# Refining an antibody against a DUF4160 protein

The antibody covers a patch of β-strand, the loops around it and part of a helix on a DUF4160 domain-containing protein from Pseudomonadota. Every structure and binding change described here is a computer prediction rather than an experimental observation.

Target sequence: MSPVVFRHRGYRFLFYANEGTPREPPHIHVIKDHIDAKFWLWPDVSLAYNDGFDARIVRKLIPIIEAQRGTIERAWNDFFGEAD

Starting antibody Fv: VH: EVQLQQSGTVLARPGASVKMSCEASGYTSTGERMHWLKKRPGQGLEWIGTILFSKGRTSYNQRFKGKAKLTAVTSTSTAYMELSSLTNEDSAVYYCTRYDDRLIYGSAFAYWGQGTTLTVSS VL: DIQMTQTTSSLSASLGDRVTISCRASQDILNVLTWYQQKPDGTVKLLIYYASKLHSGVPSRFSGSGSGTDYSLTISNLEQEDVANYFCQQNLVLPLTFGGGTKLEIK

Here is the predicted structure of the unmutated complex.
């Protein structure tokens, strides 16, 4: 399945290794309490979908993902072999 | 192409229940969600709720809890909405719709059913 | 809930005109805003997503702009086929909410 890239205040930031065929652009899933949101990494961090976090949480998650962009991109390249 | 085919026009009396359907064809996956919307004349669209096909998990707009019940049958790619205790306020066109989950920069409702018209009259 | 407001409910314009339709959110929606077209026959089409991104197959005379709480749809070089209801939607949080729509008519 997919490893957790990092954790922050009970949120898990992870990839799904087999999400989509064909392979999607770099992104990250944020999971807490069975709620899932997906964020694109490039060209800017942006919301792909939000399955139940409120607006305050989404607003706080974006700068957290931005701060960790280098870590997420390295992990993406390690798991999938190449950028994009 | 994903296509959504909704069931036909319904005439109902106050107090009755109705169940309408939305069948997806073309490319679909088990991780897909179906959303339901209500459109009354002269008013904006209202989001009723969503259902995840693979798990049957639902999320409802609080305004429709107890009014609408969403179900789905994965083997036929068909979602259903049941509306109960009908009143004149339930007369509307109802849409099923799906995201295009491959849009970069977010998701938006790219696939819409043709709508099901419900008329509730005494 | 996030309220979406389109203050102009109807708009009349001539072929070839440029029109702008406004949409305001009750709080910052982070550009997670979508524009739809509903034709008189009831069919609905996605035009613009994420405030400014043109959906595949949509003519380039459609464009979206704005940020924060204030967003706009612009239609240039109006054509007869543009007679429709145009409405915005925030897709940031549940419940998803929509503007009341702006009906565009050609004189």

Numbering runs sequentially along each chain. Antibody residues are marked heavy or light, and all others belong to the target.

Initially, heavy CDR-H3 hydrogen-bonds to Trp40 and the backbone of strand residues Leu47 and Ala48. Heavy Arg33 and Arg57 form salt bridges with Asp51, while the light chain covers Ala55, Val58 and Arg59 on the helix. Each round mutates the current lead, the best design so far, and is compared with it.

## Round 1

Light D28W and L30T alter two CDR-L1 contacts with Arg59: the aspartate's salt bridge and backbone hydrogen bond, and the leucine's packing. Predicted affinity falls sharply, and no reliable binding mode emerges. Arg59 probably misses both its countercharge and its nonpolar support.

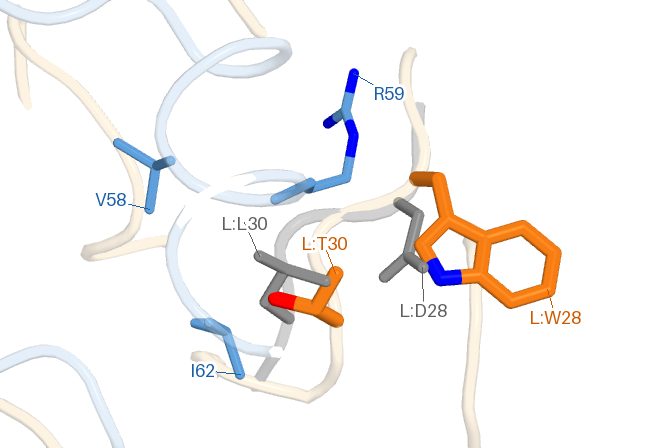
Light D28W and L30T near Val58, Arg59 and Ile62, with old side chains gray, new ones orange and target residues blue. The close-ups each come from a single predicted structure, whose polar contacts are dashed; a bond that most other predictions lack is treated as absent in the text.

## Round 2

Heavy S107F replaces a serine that hydrogen-bonds to the Ala48 backbone, and light Y50T replaces a tyrosine resting on Ser46. The pair is predicted to be harmful, leaving the antibody's placement uncertain. Phenylalanine's side chain cannot hydrogen-bond, and threonine may be too short to reach Ser46.

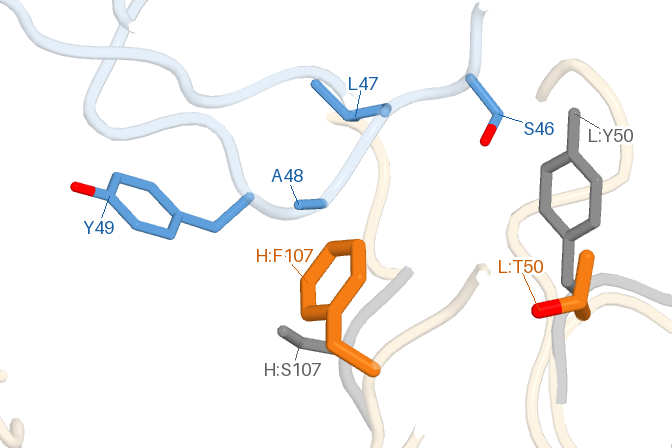
Heavy S107F and light Y50T beside the Ser46–Tyr49 strand.

## Round 3

Heavy R57Y, R102F and S107M change an arginine paired with Asp51, another with no steady contact, and the serine at Ala48. Computed binding goes down steeply, without a dependable pose. Losing a salt bridge and a hydroxyl together could explain this.

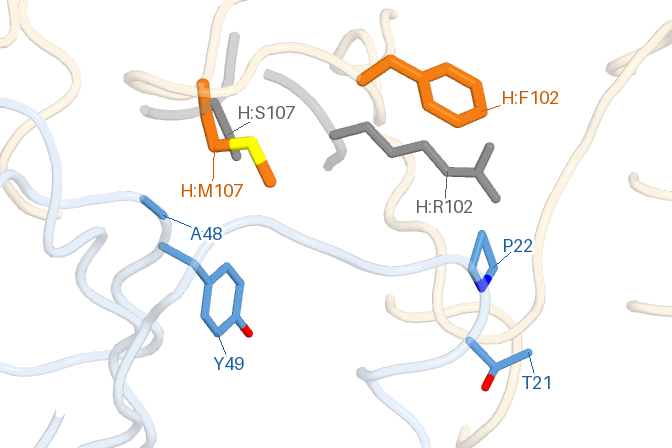
Heavy S107M and R102F with Thr21, Pro22, Ala48 and Tyr49.

## Round 4

Heavy Y105R removes a ring lying against Pro43, while heavy S107E changes the serine bonded to Ala48. Predicted affinity falls, and the complex is poorly defined. Aromatic rings pack well on proline, and two long, charged replacements may fit this surface badly.

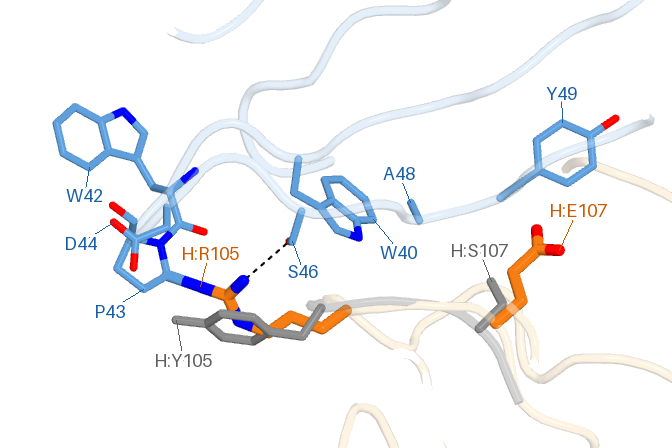
Heavy Y105R and S107E near Trp40, Pro43, Ala48 and Tyr49.

## Round 5

Heavy Y105P and S107G revisit the same contacts with Pro43 and Ala48. This combination is predicted to be damaging and yields no clear pose. Proline restricts the backbone and glycine loosens it, so CDR-H3 may lose its shape along with its ring and hydroxyl.

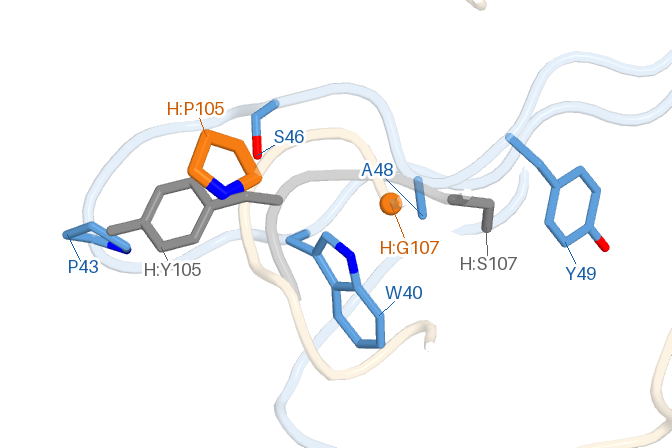
Heavy Y105P and S107G near Pro43, Ser46 and Ala48.

## Round 6

Heavy R102M and G106F accompany light D28I. Heavy Arg102 has no steady partner, heavy Gly106 pairs backbone to backbone with Leu47, and light Asp28 holds Arg59. Computed binding drops heavily, and the antibody cannot be placed reliably. A ring may crowd the strand where glycine lay close, and isoleucine cannot keep the salt bridge.

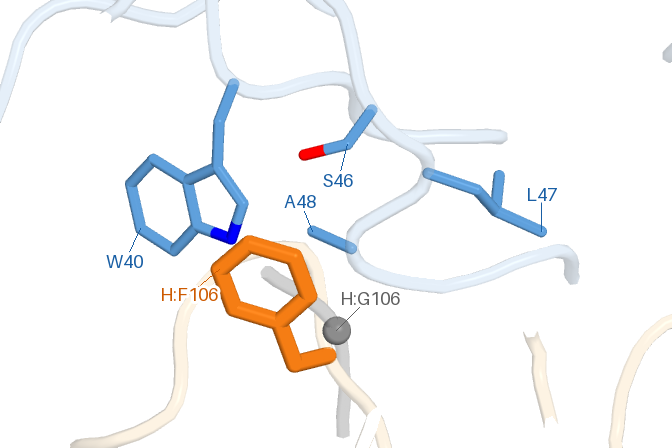
Heavy G106F overlaid on the earlier pose, with Trp40, Ser46, Leu47 and Ala48.

## Round 7

Heavy G106H and S107F enlarge the neighbours that bond to the Leu47 and Ala48 backbone. The change is predicted to be very harmful, with no trustworthy pose. Two adjacent rings plausibly hold the loop too far from the strand.

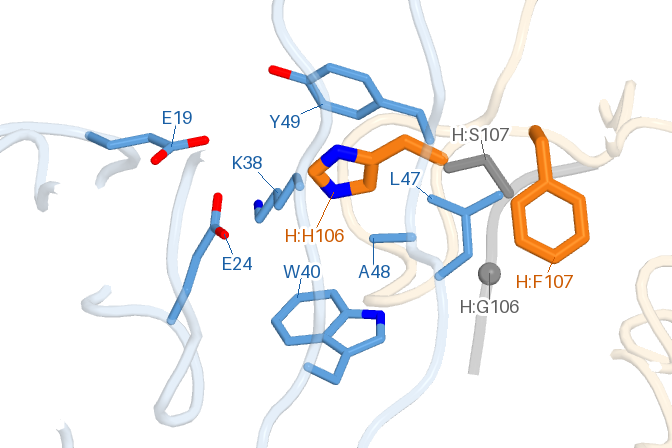
Heavy G106H and S107F overlaid on the earlier pose, near Trp40, Leu47, Ala48 and Tyr49.

## Round 8

Heavy E32D shortens a CDR-H1 residue with no steady target contact, and heavy S107N replaces the serine at Ala48. Predicted affinity rises, making this the current lead.

Heavy Asn107 packs against Ala48 and hydrogen-bonds to its backbone, though the backbone-to-backbone bond is gone. Heavy Gly106 gains backbone bonds to Trp40 and Ser46, heavy Tyr105 reaches Ser46, and light Val32 leaves Leu47. A compact, neutral amide seems to suit the strand's exposed backbone. Heavy Asp32 makes no steady contact, but could contribute indirectly.

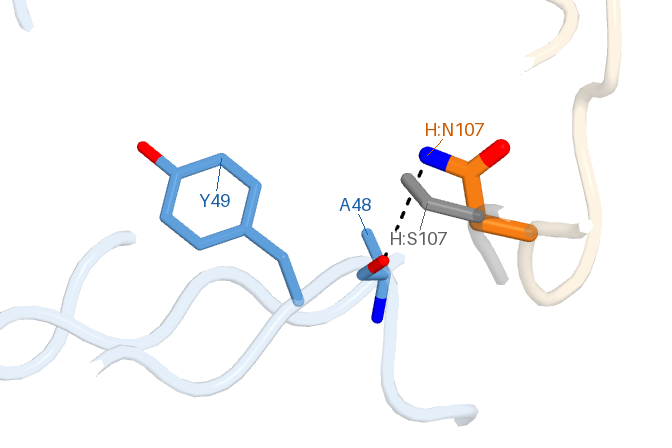
Heavy S107N beside Ala48 and Tyr49.

## Round 9

Heavy S59D changes a serine that only grazes Asp51, and heavy N107L replaces the asparagine bonded to Ala48. Computed binding goes down sharply, and the pose becomes uncertain. The new aspartate may repel Asp51, while leucine resembles asparagine in size but lacks its polar group.

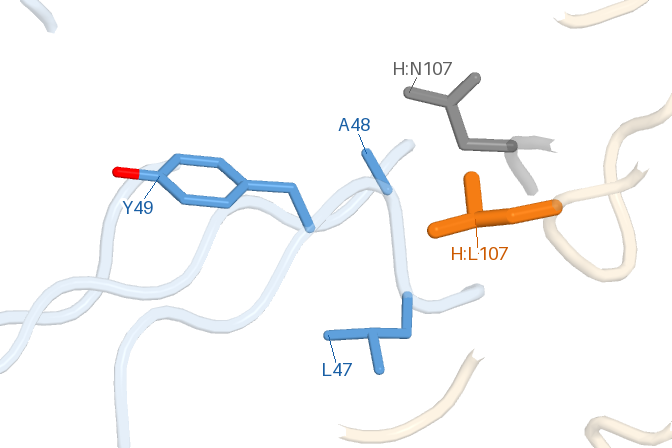
Heavy N107L with Leu47, Ala48 and Tyr49.

## Round 10

Heavy Y99Q and R102K alter two CDR-H3 residues without steady target contacts. Together they are predicted to be advantageous, and the variant becomes the current lead.

Heavy Gln99 hydrogen-bonds to the Ala48 backbone, and heavy Lys102 packs against Glu24 and forms a salt bridge with it. Heavy Asp101 gains a backbone bond to Lys38, and heavy Ile104 packs on Trp40. These gains apparently outweigh heavy Asp101 approaching the like-charged Glu19, heavy Tyr105 leaving Asp44 and Ser46, and heavy Gly106 losing its Trp40 bond.

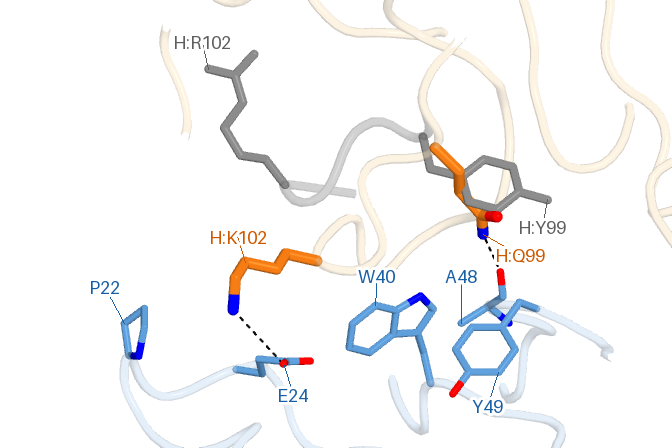
Heavy R102K and Y99Q near Glu24, Trp40 and Ala48, with the old antibody overlaid on the new pose.

## Round 11

Heavy D101Y and K102R change the residues meeting Lys38 and Glu24. Light L92Y replaces a CDR-L3 leucine that packs on Ala55 and Val58 and makes a backbone bond to Asn50. Predicted affinity plunges, with no convincing pose. Tyrosine may be too bulky against the helix, and arginine, despite its charge, made no steady Glu24 contact earlier.

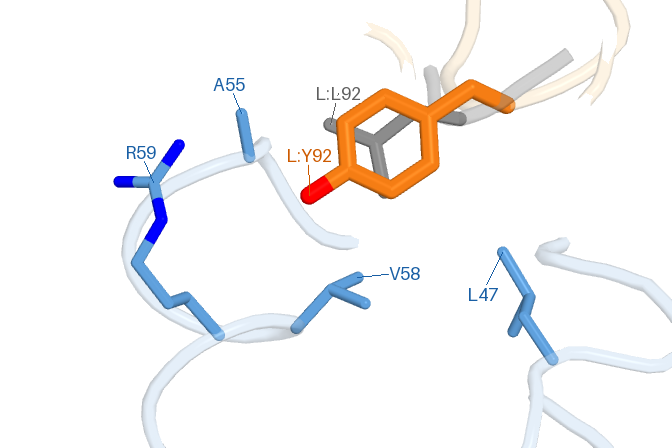
Light L92Y among Leu47, Ala55, Val58 and Arg59.

## Round 12

Heavy L103T changes a leucine that now only brushes Trp40, while light V32E and K53Y replace residues with no steady contact. The trio is predicted to be helpful and carries forward as the current lead.

Heavy Thr103 makes a backbone bond to Trp40. Light Glu32 packs on Leu47 and hydrogen-bonds to its backbone, while light Tyr50 loses its own bond there and packs on Asp44. Light Tyr53 lies against Pro43 and Asp44, hydrogen-bonding to the latter, and heavy Asp101 is no longer close to Glu19. The gain probably comes from side chains that combine packing with hydrogen bonding, though their shares cannot be separated.

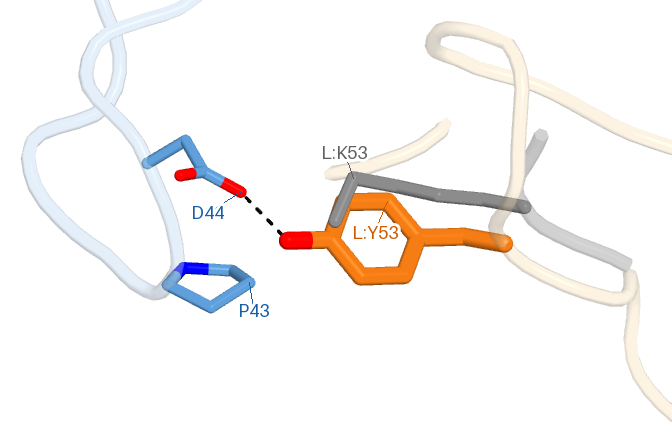
Light K53Y beside Pro43 and Asp44.

## Round 13

Heavy R33L replaces an arginine that packs on Tyr49 and pairs with Asp51. Light E32I and L94S replace the glutamate at Leu47 and a leucine touching Asp51. Computed binding goes far down, and the antibody adopts a different pose. Heavy Leu33 now meets Trp42, light Ile32 meets Pro63, and light Ser94 has no steady partner. The discarded polar contacts likely helped fix the orientation.

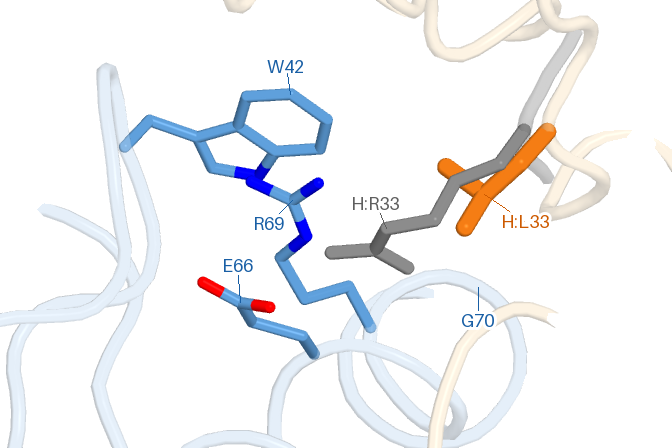
Heavy R33L with Trp42, Glu66, Arg69 and Gly70, the old antibody overlaid on the new pose.

## Round 14

Light E32F changes the glutamate bonded to Leu47, and light V93I enlarges a valine packed on Asp54 and Ala55. The result is predicted to be severely damaging. Light Ile93 keeps both partners, and light Phe32 packs on Ser46, Leu47 and Ile62 but makes no hydrogen bond. Broader packing seems a poor substitute for that bond, although the isoleucine may share the blame.

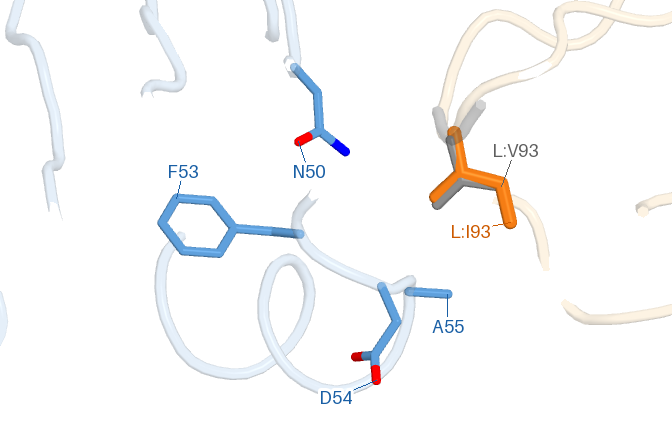
Light V93I near Asn50, Phe53, Asp54 and Ala55.

## Round 15

Heavy N107D changes an asparagine that now bonds to the Leu47 backbone and packs on Leu47 and Ala48. Light Y50G removes the ring on Asp44 and Ser46, and light L92N replaces the leucine on Ala55 and Val58. Predicted affinity falls a long way, leaving no credible pose. Aspartate lacks asparagine's side-chain hydrogen-bond donor, and the light mutations probably strip away useful packing.

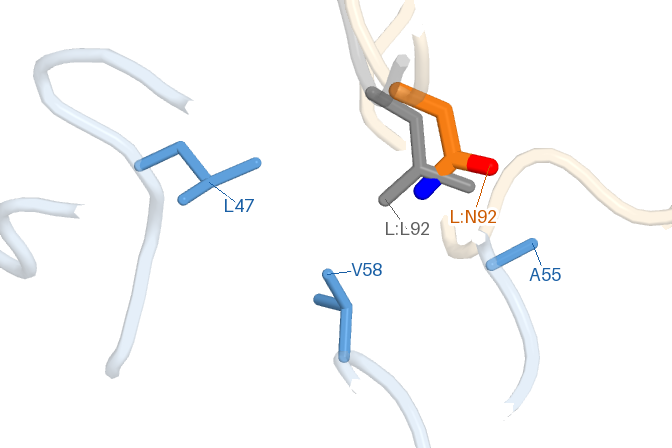
Light L92N overlaid on the earlier pose, with Leu47, Ala55 and Val58.

## Round 16

Heavy N107R and light E32M replace two residues that each hydrogen-bond to the Leu47 backbone. Computed binding goes down. Heavy Arg107 instead packs on Trp40 and bonds to Ser46, while light Met32 only packs on Ser46 and Leu47. Losing both backbone contacts is a likely cost, and heavy Lys102 also comes near the like-charged Lys38.

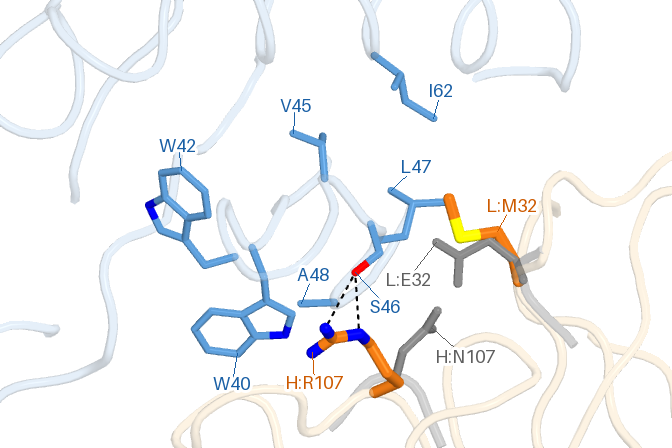
Heavy N107R and light E32M around Trp40, Ser46, Leu47 and Ala48.

## Round 17

Heavy D101P replaces an aspartate that packs on Tyr49 and makes a backbone bond to Lys38. Light Y53Q removes the ring at Pro43 and Asp44, and light V93A trims the valine at Asp54 and Ala55. The set is predicted to be highly damaging.

Light Ala93 keeps its partners, but heavy Pro101 and light Gln53 have no steady contacts, and heavy Ile104 leaves Pro25. New hydrogen bonds from heavy Ser59 to the Asp51 backbone, light Gln27 to Arg59 and light Tyr50 to Asp44 apparently cannot compensate.

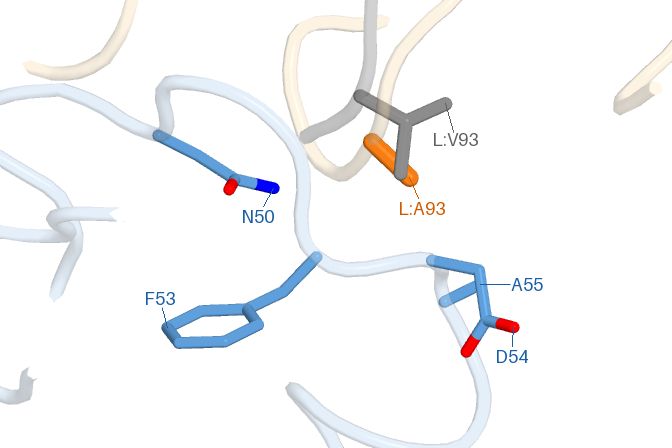
Light V93A near Asn50, Phe53, Asp54 and Ala55.

## The resulting antibody

The best design comes from round 12 and carries heavy E32D, Y99Q, R102K, L103T and S107N with light V32E and K53Y. Its predicted binding is far better than the starting antibody's, with moderate confidence in the interface.

Final sequence: VH: EVQLQQSGTVLARPGASVKMSCEASGYTSTGDRMHWLKKRPGQGLEWIGTILFSKGRTSYNQRFKGKAKLTAVTSTSTAYMELSSLTNEDSAVYYCTRQDDKTIYGNAFAYWGQGTTLTVSS VL: DIQMTQTTSSLSASLGDRVTISCRASQDILNELTWYQQKPDGTVKLLIYYASYLHSGVPSRFSGSGSGTDYSLTISNLEQEDVANYFCQQNLVLPLTFGGGTKLEIK

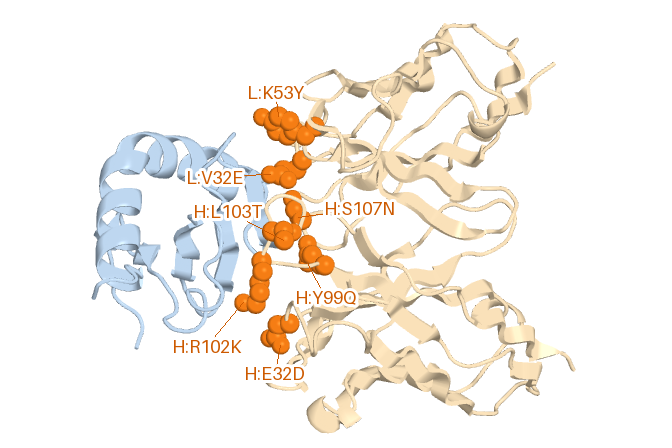
The final complex, with the target pale blue, the antibody pale orange and changed side chains as orange spheres.

## What this target wants

Mutations always came in groups, so preferences at single positions are inferences. Above all, the predictions favor side chains that hydrogen-bond to the Leu47–Ala48 backbone: heavy Gln99, heavy Asn107 and light Glu32. They also favor keeping glycine at heavy 106 and the backbone bonds from heavy Asp101 to Lys38 and heavy Thr103 to Trp40.

Around this centre, the favored design matches charges, with heavy Arg33 at Asp51, heavy Lys102 at Glu24 and light Asp28 at Arg59. Light Tyr50 and Tyr53 cover the stretch from Pro43 to Ser46. Medium-sized aliphatic residues supply further packing: heavy Ile104 on Pro25 and Trp40, and light Leu30, Leu92 and Val93 along the helix.

The predictions argue against rings at heavy 106 or 107, nonpolar replacements at heavy 107 or light 32, an acid facing Asp51, and trading the salt bridges to Asp51 or Arg59 for hydrophobic bulk.